The target is an archaeal transcription regulator of the Lrp/AsnC family.

Target sequence: MVVDHARLGFTNHVFMGVDALPERYLDVGKEFRKVPEIRHAWSSSGDHMFMLELLARDNDHLQDVSDRIRKIAGVTRICPAVVKEALKGEV

Starting binder sequence: MSPLRRVVNQITKAYYDYLRLVKADPARATELYEEARRAMKKALDDFLRDNPGAPAIDVTMAKDYAVNLSKRLLAAYRRVLQ

Folding the sequences together gives this model.
Amino acid sequence: MVVDHARLGFTNHVFMGVDALPERYLDVGKEFRKVPEIRHAWSSSGDHMFMLELLARDNDHLQDVSDRIRKIAGVTRICPAVVKEALKGEV
Amino acid sequence: MSPLRRVVNQITKAYYDYLRLVKADPARATELYEEARRAMKKALDDFLRDNPGAPAIDVTMAKDYAVNLSKRLLAAYRRVLQ
């Protein structure tokens, strides 16, 4: 059963691109495991080195999570995109 | 040092060597860019050849990193040409 996180009080289902200093790439990747709000993390070859899937309860929680990710040593940029409505497929 | 960390370090070194060398000699930018691009490609090719049993995730990460750093290298090179 797929849970609609927005209906359970999660207002922010977020995909986040993350870039890091080259010398920190592998270590930043390992640090994502320490952030419980990160559901999935992928390496990526698109616009960002990493793509994360996050859940946050509200905008204040999203800000807190984003700040913790930004403060991981070596992270240089984060680009969050809040997902609102599924236009195709099930979530 | 793992093979994945080694290839990541080699690609990283190629990128920072380019930045350092082109700052010292901007007139050689195209030559230095091509040398760095070849070094990144050689590092990835060597990793793949020398580690046929590497886990699939490591292969994917190495390839993605090579692409990401090649894009950074090209962007840095284009800024010198302006």

All structures and binding outcomes here are predictions, with no experimental measurement behind them.

What does R72E do in the first round? In the binder's third helix, Arg72 hydrogen-bonds to the backbone of target Ala20 and packs against Pro22 and Met49.

Result: The replacement is predicted to impair binding, and the complex cannot be modelled with confidence. A negative charge may be unwelcome near the target's Asp19 and backbone carbonyls.

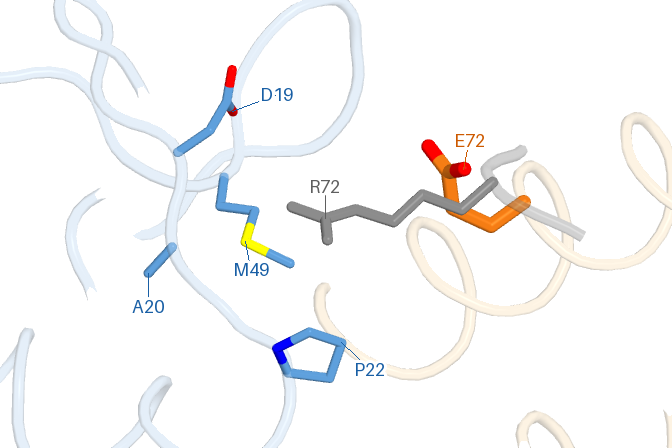
R72E beside target Asp19, Ala20, Pro22 and Met49, with the old side chain gray, the new one orange and target residues blue. Here and below, any dashes link polar atoms that lie close in one sampled model; only those that persist from model to model count as bonds in the text.

How does Y65V compare with the baseline, still the starting design? Binder Tyr65, also in helix 3, lies against target Pro22 and Tyr25 and hydrogen-bonds to the Pro22 backbone.

Result: It ranks about level, so the baseline stays. Valine touches only Tyr25, while binder Tyr15 loses Pro22 and binder Asp64 loses Ser45. The tyrosine's hydrogen bond appears dispensable.

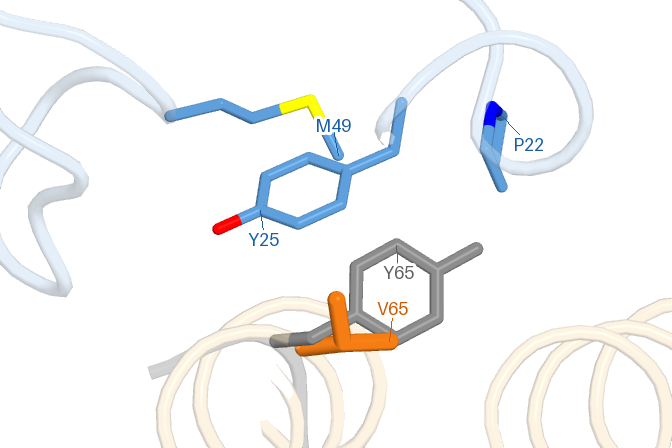
Y65V with target Pro22, Tyr25 and Met49.

What happens with T60L? Binder Thr60, in helix 3, only grazes target Ser43.

Result: The design ranks lower and has no reliable docked arrangement. So marginal a contact explains little, though a larger, greasy side chain may fit poorly at this polar edge.

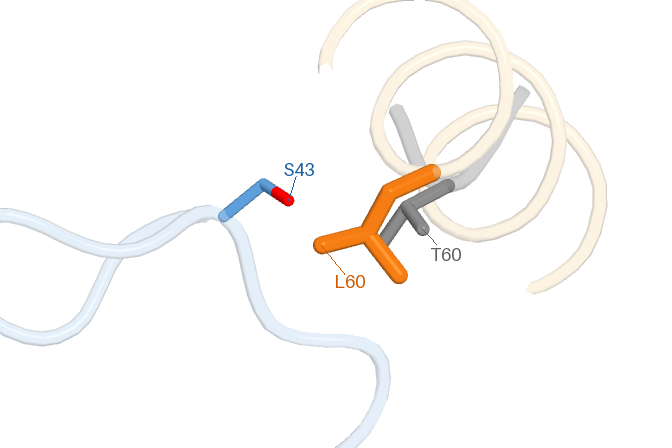
T60L near target Ser43.

One helical turn along, what about D64T? Binder Asp64 hydrogen-bonds to target Ser43, on a strand, and rests against the loop residues Ser44 and Ser45.

Result: This variant is predicted to bind more weakly, and its placement is uncertain. Threonine branches right beside the backbone, which may suit neither the helix nor the fit against these serines.

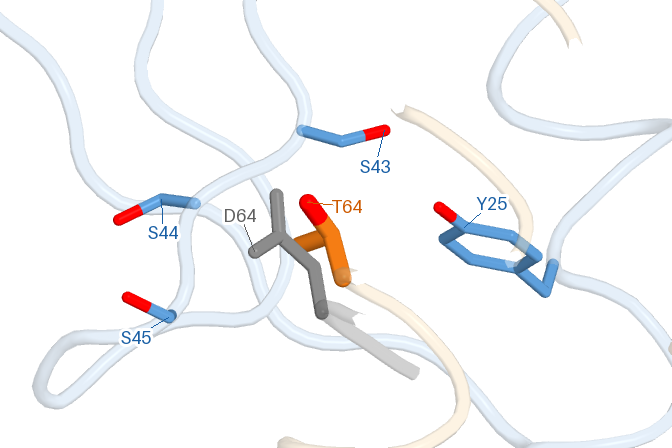
D64T with target Tyr25, Ser43, Ser44 and Ser45.

Where does N68K land? From helix 3, binder Asn68 hydrogen-bonds to the backbone of target Ser44 and contacts Met49.

Result: It ranks lower, with no trustworthy model of the complex. A long, charged lysine probably cannot reproduce the way a short, neutral amide meets the loop backbone.

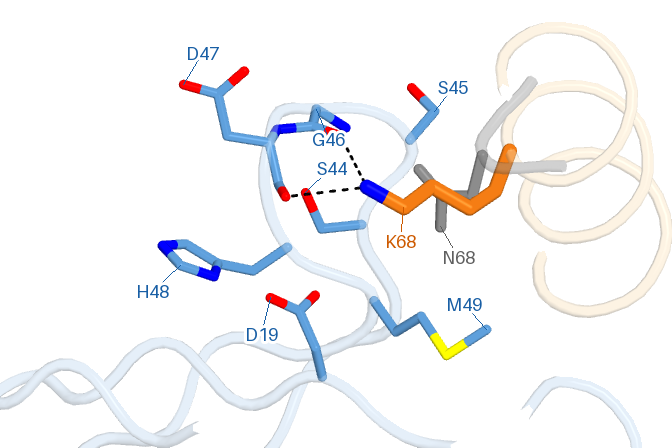
N68K with target Asp19 and the stretch from Ser44 to Met49.

What is the effect of D64S, which puts a small hydroxyl where the binder's aspartate meets target Ser43, Ser44 and Ser45?

Result: Predicted binding is essentially unchanged, and the baseline holds. Ser64 touches only Ser43, without the hydrogen bond. Elsewhere, the backbone of binder Met61 gains a hydrogen bond to target Tyr25, and binder Tyr65 reaches Met49, perhaps offsetting the loss.

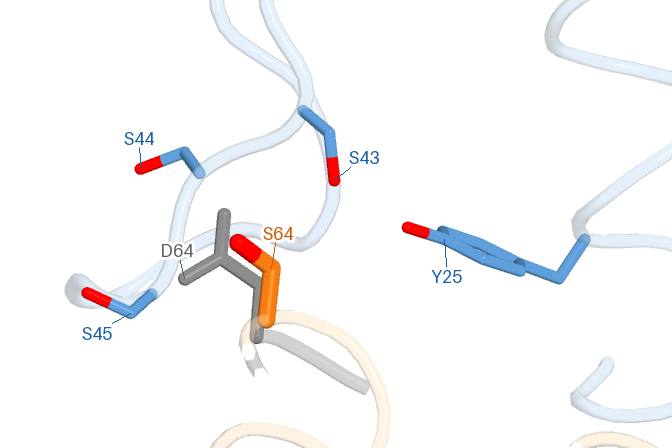
D64S with target Tyr25, Ser43, Ser44 and Ser45.

How does T60F fare, placing an aromatic ring where the binder's threonine just brushes target Ser43?

Result: It ranks far lower, and no binding mode emerges clearly. Leucine and the bulkier phenylalanine together suggest that hydrophobic bulk is unwelcome here, even though the original residue makes so little contact.

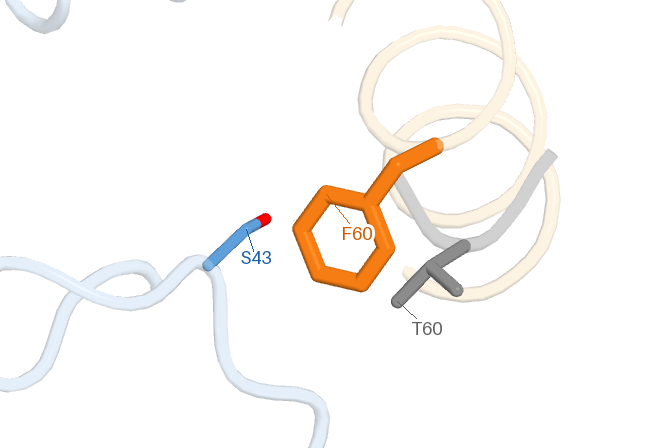
T60F near target Ser43.

And D64Y? Here a large ring tipped with a hydroxyl replaces the binder aspartate that bonds to target Ser43 and lies along Ser44 and Ser45.

Result: The ranking hardly moves, and the replacement is not kept. Tyr64 contacts all three serines without hydrogen-bonding to them, and the bond from the binder's Met61 backbone to target Tyr25 appears again. Size alone is evidently no obstacle at this position.

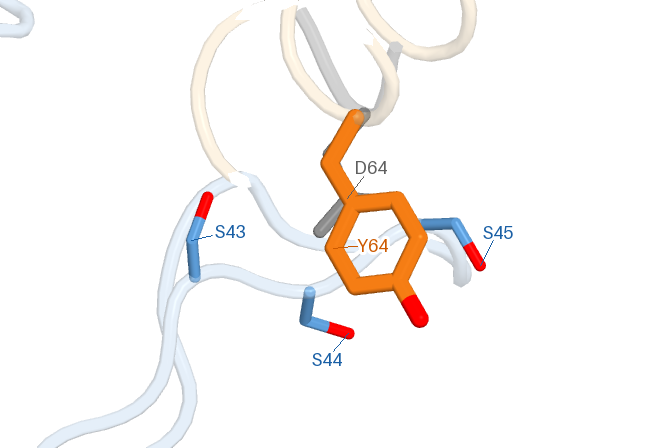
D64Y with target Ser43, Ser44 and Ser45.

Over on the binder's first helix, what does Y15M do? Tyr15 packs against target Pro22.

Result: The replacement is predicted to impair binding and leaves the docking in doubt. Aromatic rings stack well on proline, and flexible methionine may be a poor substitute. Tyr15 lost this contact in the Y65V round at no net cost, however, so the ring may also support the binder's own fold.

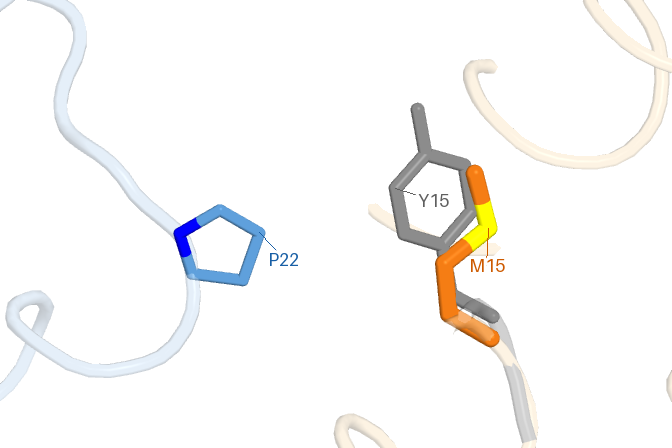
Y15M beside target Pro22.

What follows from R72M, which trades the binder arginine touching target Ala20, Pro22 and Met49 for a long, neutral chain?

Result: It ranks about the same, leaving the baseline in place. Met72 retains only the Pro22 contact, and binder Tyr15 slips off that proline. Neither the positive charge nor the Ala20 hydrogen bond seems essential, so glutamate's penalty more likely came from its negative charge.

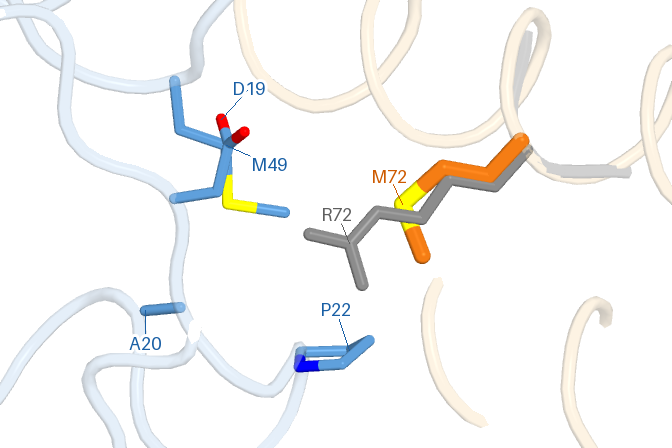
R72M with target Asp19, Ala20, Pro22 and Met49.

How does D64L turn out? Leucine resembles the binder's aspartate in outline, but presents methyl groups to target Ser43, Ser44 and Ser45.

Result: The design is predicted to bind more weakly, with no dependable position on the target. Like threonine, leucine is branched and methyl-bearing, which may suit this polar patch less well than a small serine or a flat tyrosine.

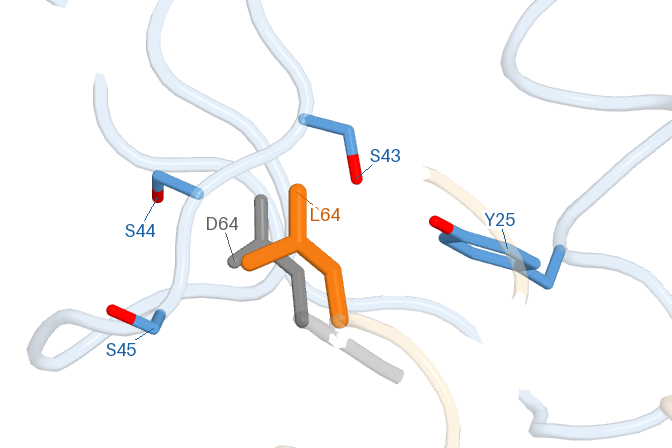
D64L with target Tyr25, Ser43, Ser44 and Ser45.

What about N68D, which keeps the shape of the binder asparagine that bonds to the target's Ser44 backbone and touches Met49, but makes it an acid?

Result: It ranks lower, and the modelled complex is unreliable. Aspartate lacks the amide's hydrogen-bond donor and brings a charge against the loop. With lysine also ranking lower, the site seems to prefer a neutral amide.

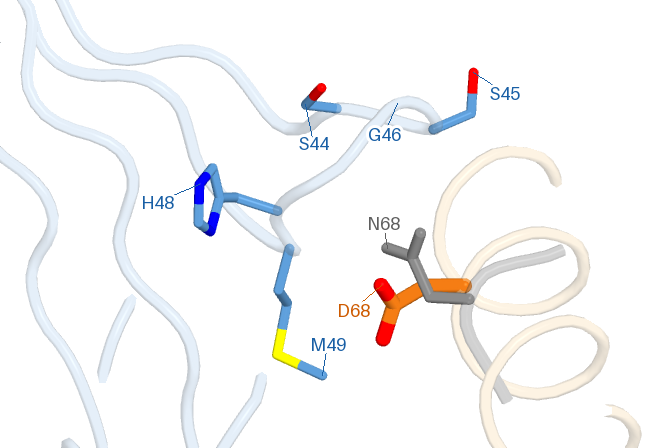
N68D with target Ser44, Ser45, Gly46, His48 and Met49.

What comes of M61Y? Binder Met61, in helix 3, leans on the ring of target Tyr25.

Result: This replacement is predicted to impair binding, and how the chains meet becomes unclear. Methionine can bend around a neighboring ring, whereas a rigid tyrosine may not find room.

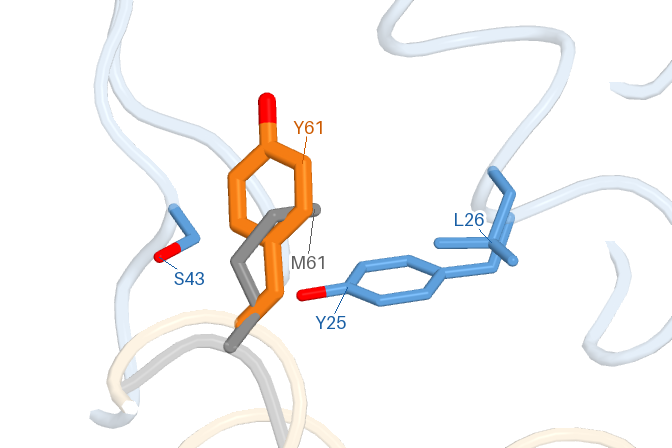
M61Y with target Tyr25, Leu26 and Ser43.

How does D64N compare? It turns the binder's acid into an amide at the spot that bonds to target Ser43 and touches Ser44 and Ser45.

Result: D64N is predicted to improve binding and becomes the baseline. Asn64 keeps those contacts and adds a hydrogen bond to the Ser43 backbone. The binder's Met61 backbone bonds to target Tyr25, while binder Arg72 loses Met49. Because the Met61 bond also appeared with serine and tyrosine, which brought no gain, the likelier cause is the amide's ability to both donate and accept hydrogen bonds.

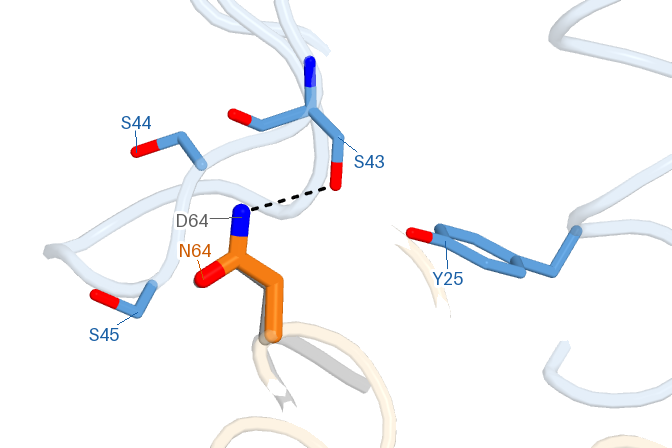
D64N with target Tyr25, Ser43, Ser44 and Ser45.

With Asn64 in place, what does Y65F do? It removes only the hydroxyl from the binder tyrosine that packs on target Pro22 and Tyr25 and bonds to the Pro22 backbone.

Result: The design is predicted to bind much more tightly, and this replacement is carried forward too. Phe65 gives up the hydrogen bond, keeps both ring contacts and adds Met49. In these largely nonpolar surroundings, burying the hydroxyl probably cost more than its bond repaid. That would also fit valine, which shed the hydroxyl but lost the ring and came out even.

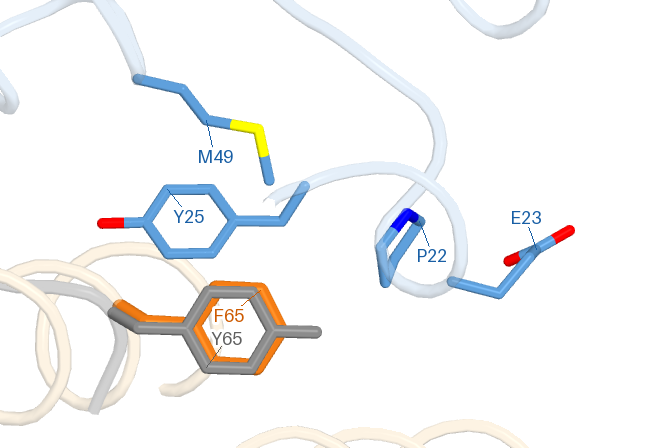
Y65F with target Pro22, Glu23, Tyr25 and Met49.

What does V8P do to this baseline? Binder Val8, within helix 1, packs against target Tyr25 and Leu26.

Result: It ranks far lower and is discarded. Pro8 touches Leu26 but not Tyr25, and binder Tyr15 loses target Pro22. Proline lacks the backbone NH that a helix needs, so it probably distorts helix 1 as well as thinning the packing.

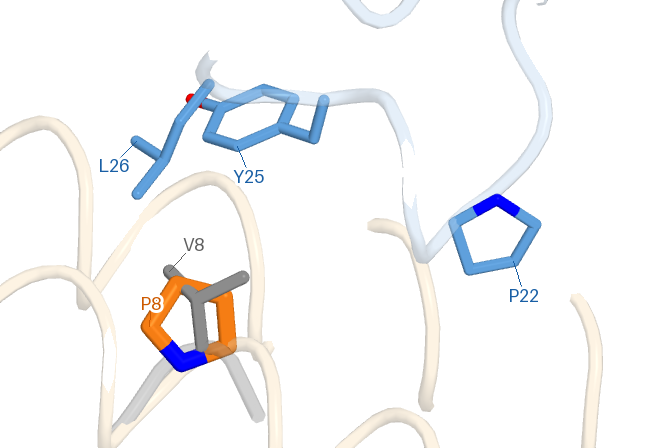
V8P with target Pro22, Tyr25 and Leu26.

The best design overall is D64N+Y65F, which ranks far higher than the start and has a confidently predicted interface.

Final binder sequence: MSPLRRVVNQITKAYYDYLRLVKADPARATELYEEARRAMKKALDDFLRDNPGAPAIDVTMAKNFAVNLSKRLLAAYRRVLQ

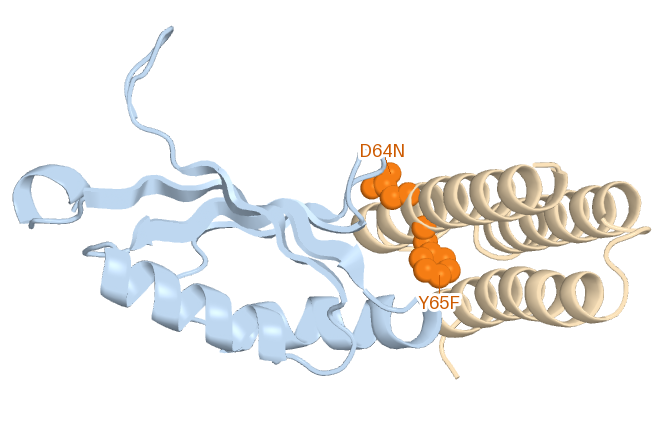
The whole final complex, with the target pale blue, the binder pale orange and the side chains changed by D64N+Y65F as orange spheres.

What, then, does this target want from a binder? The predictions favor nonpolar cover over target Pro22, Tyr25, Leu26 and Met49. On the binder, that means phenylalanine at 65, flexible methionine at 61, an aromatic ring at 15 and a helix-compatible hydrophobic residue such as valine at 8. Along the target's Ser43 to Ser45 stretch, they favor neutral amides, with asparagines at binder positions 64 and 68 hydrogen-bonding to the backbone. Position 72 accepts a long chain, arginine or methionine, against target Pro22.

Other binder contacts persist in the model but were never varied. Leu4 packs on target Leu26, and Thr12 and Leu69 on Pro22. Arg5 forms a salt bridge with target Asp27, Tyr16 bonds to Glu23, and Lys71 bonds to the backbone of Ser45 and Gly46.

The predictions argue against hydrophobic bulk at binder position 60, tyrosine at 61, threonine or leucine at 64, either charge at 68, an acid at 72 and proline inside helix 1. They favor hydrogen bonds where the target is polar, and a plain aromatic ring where its surface is mostly nonpolar.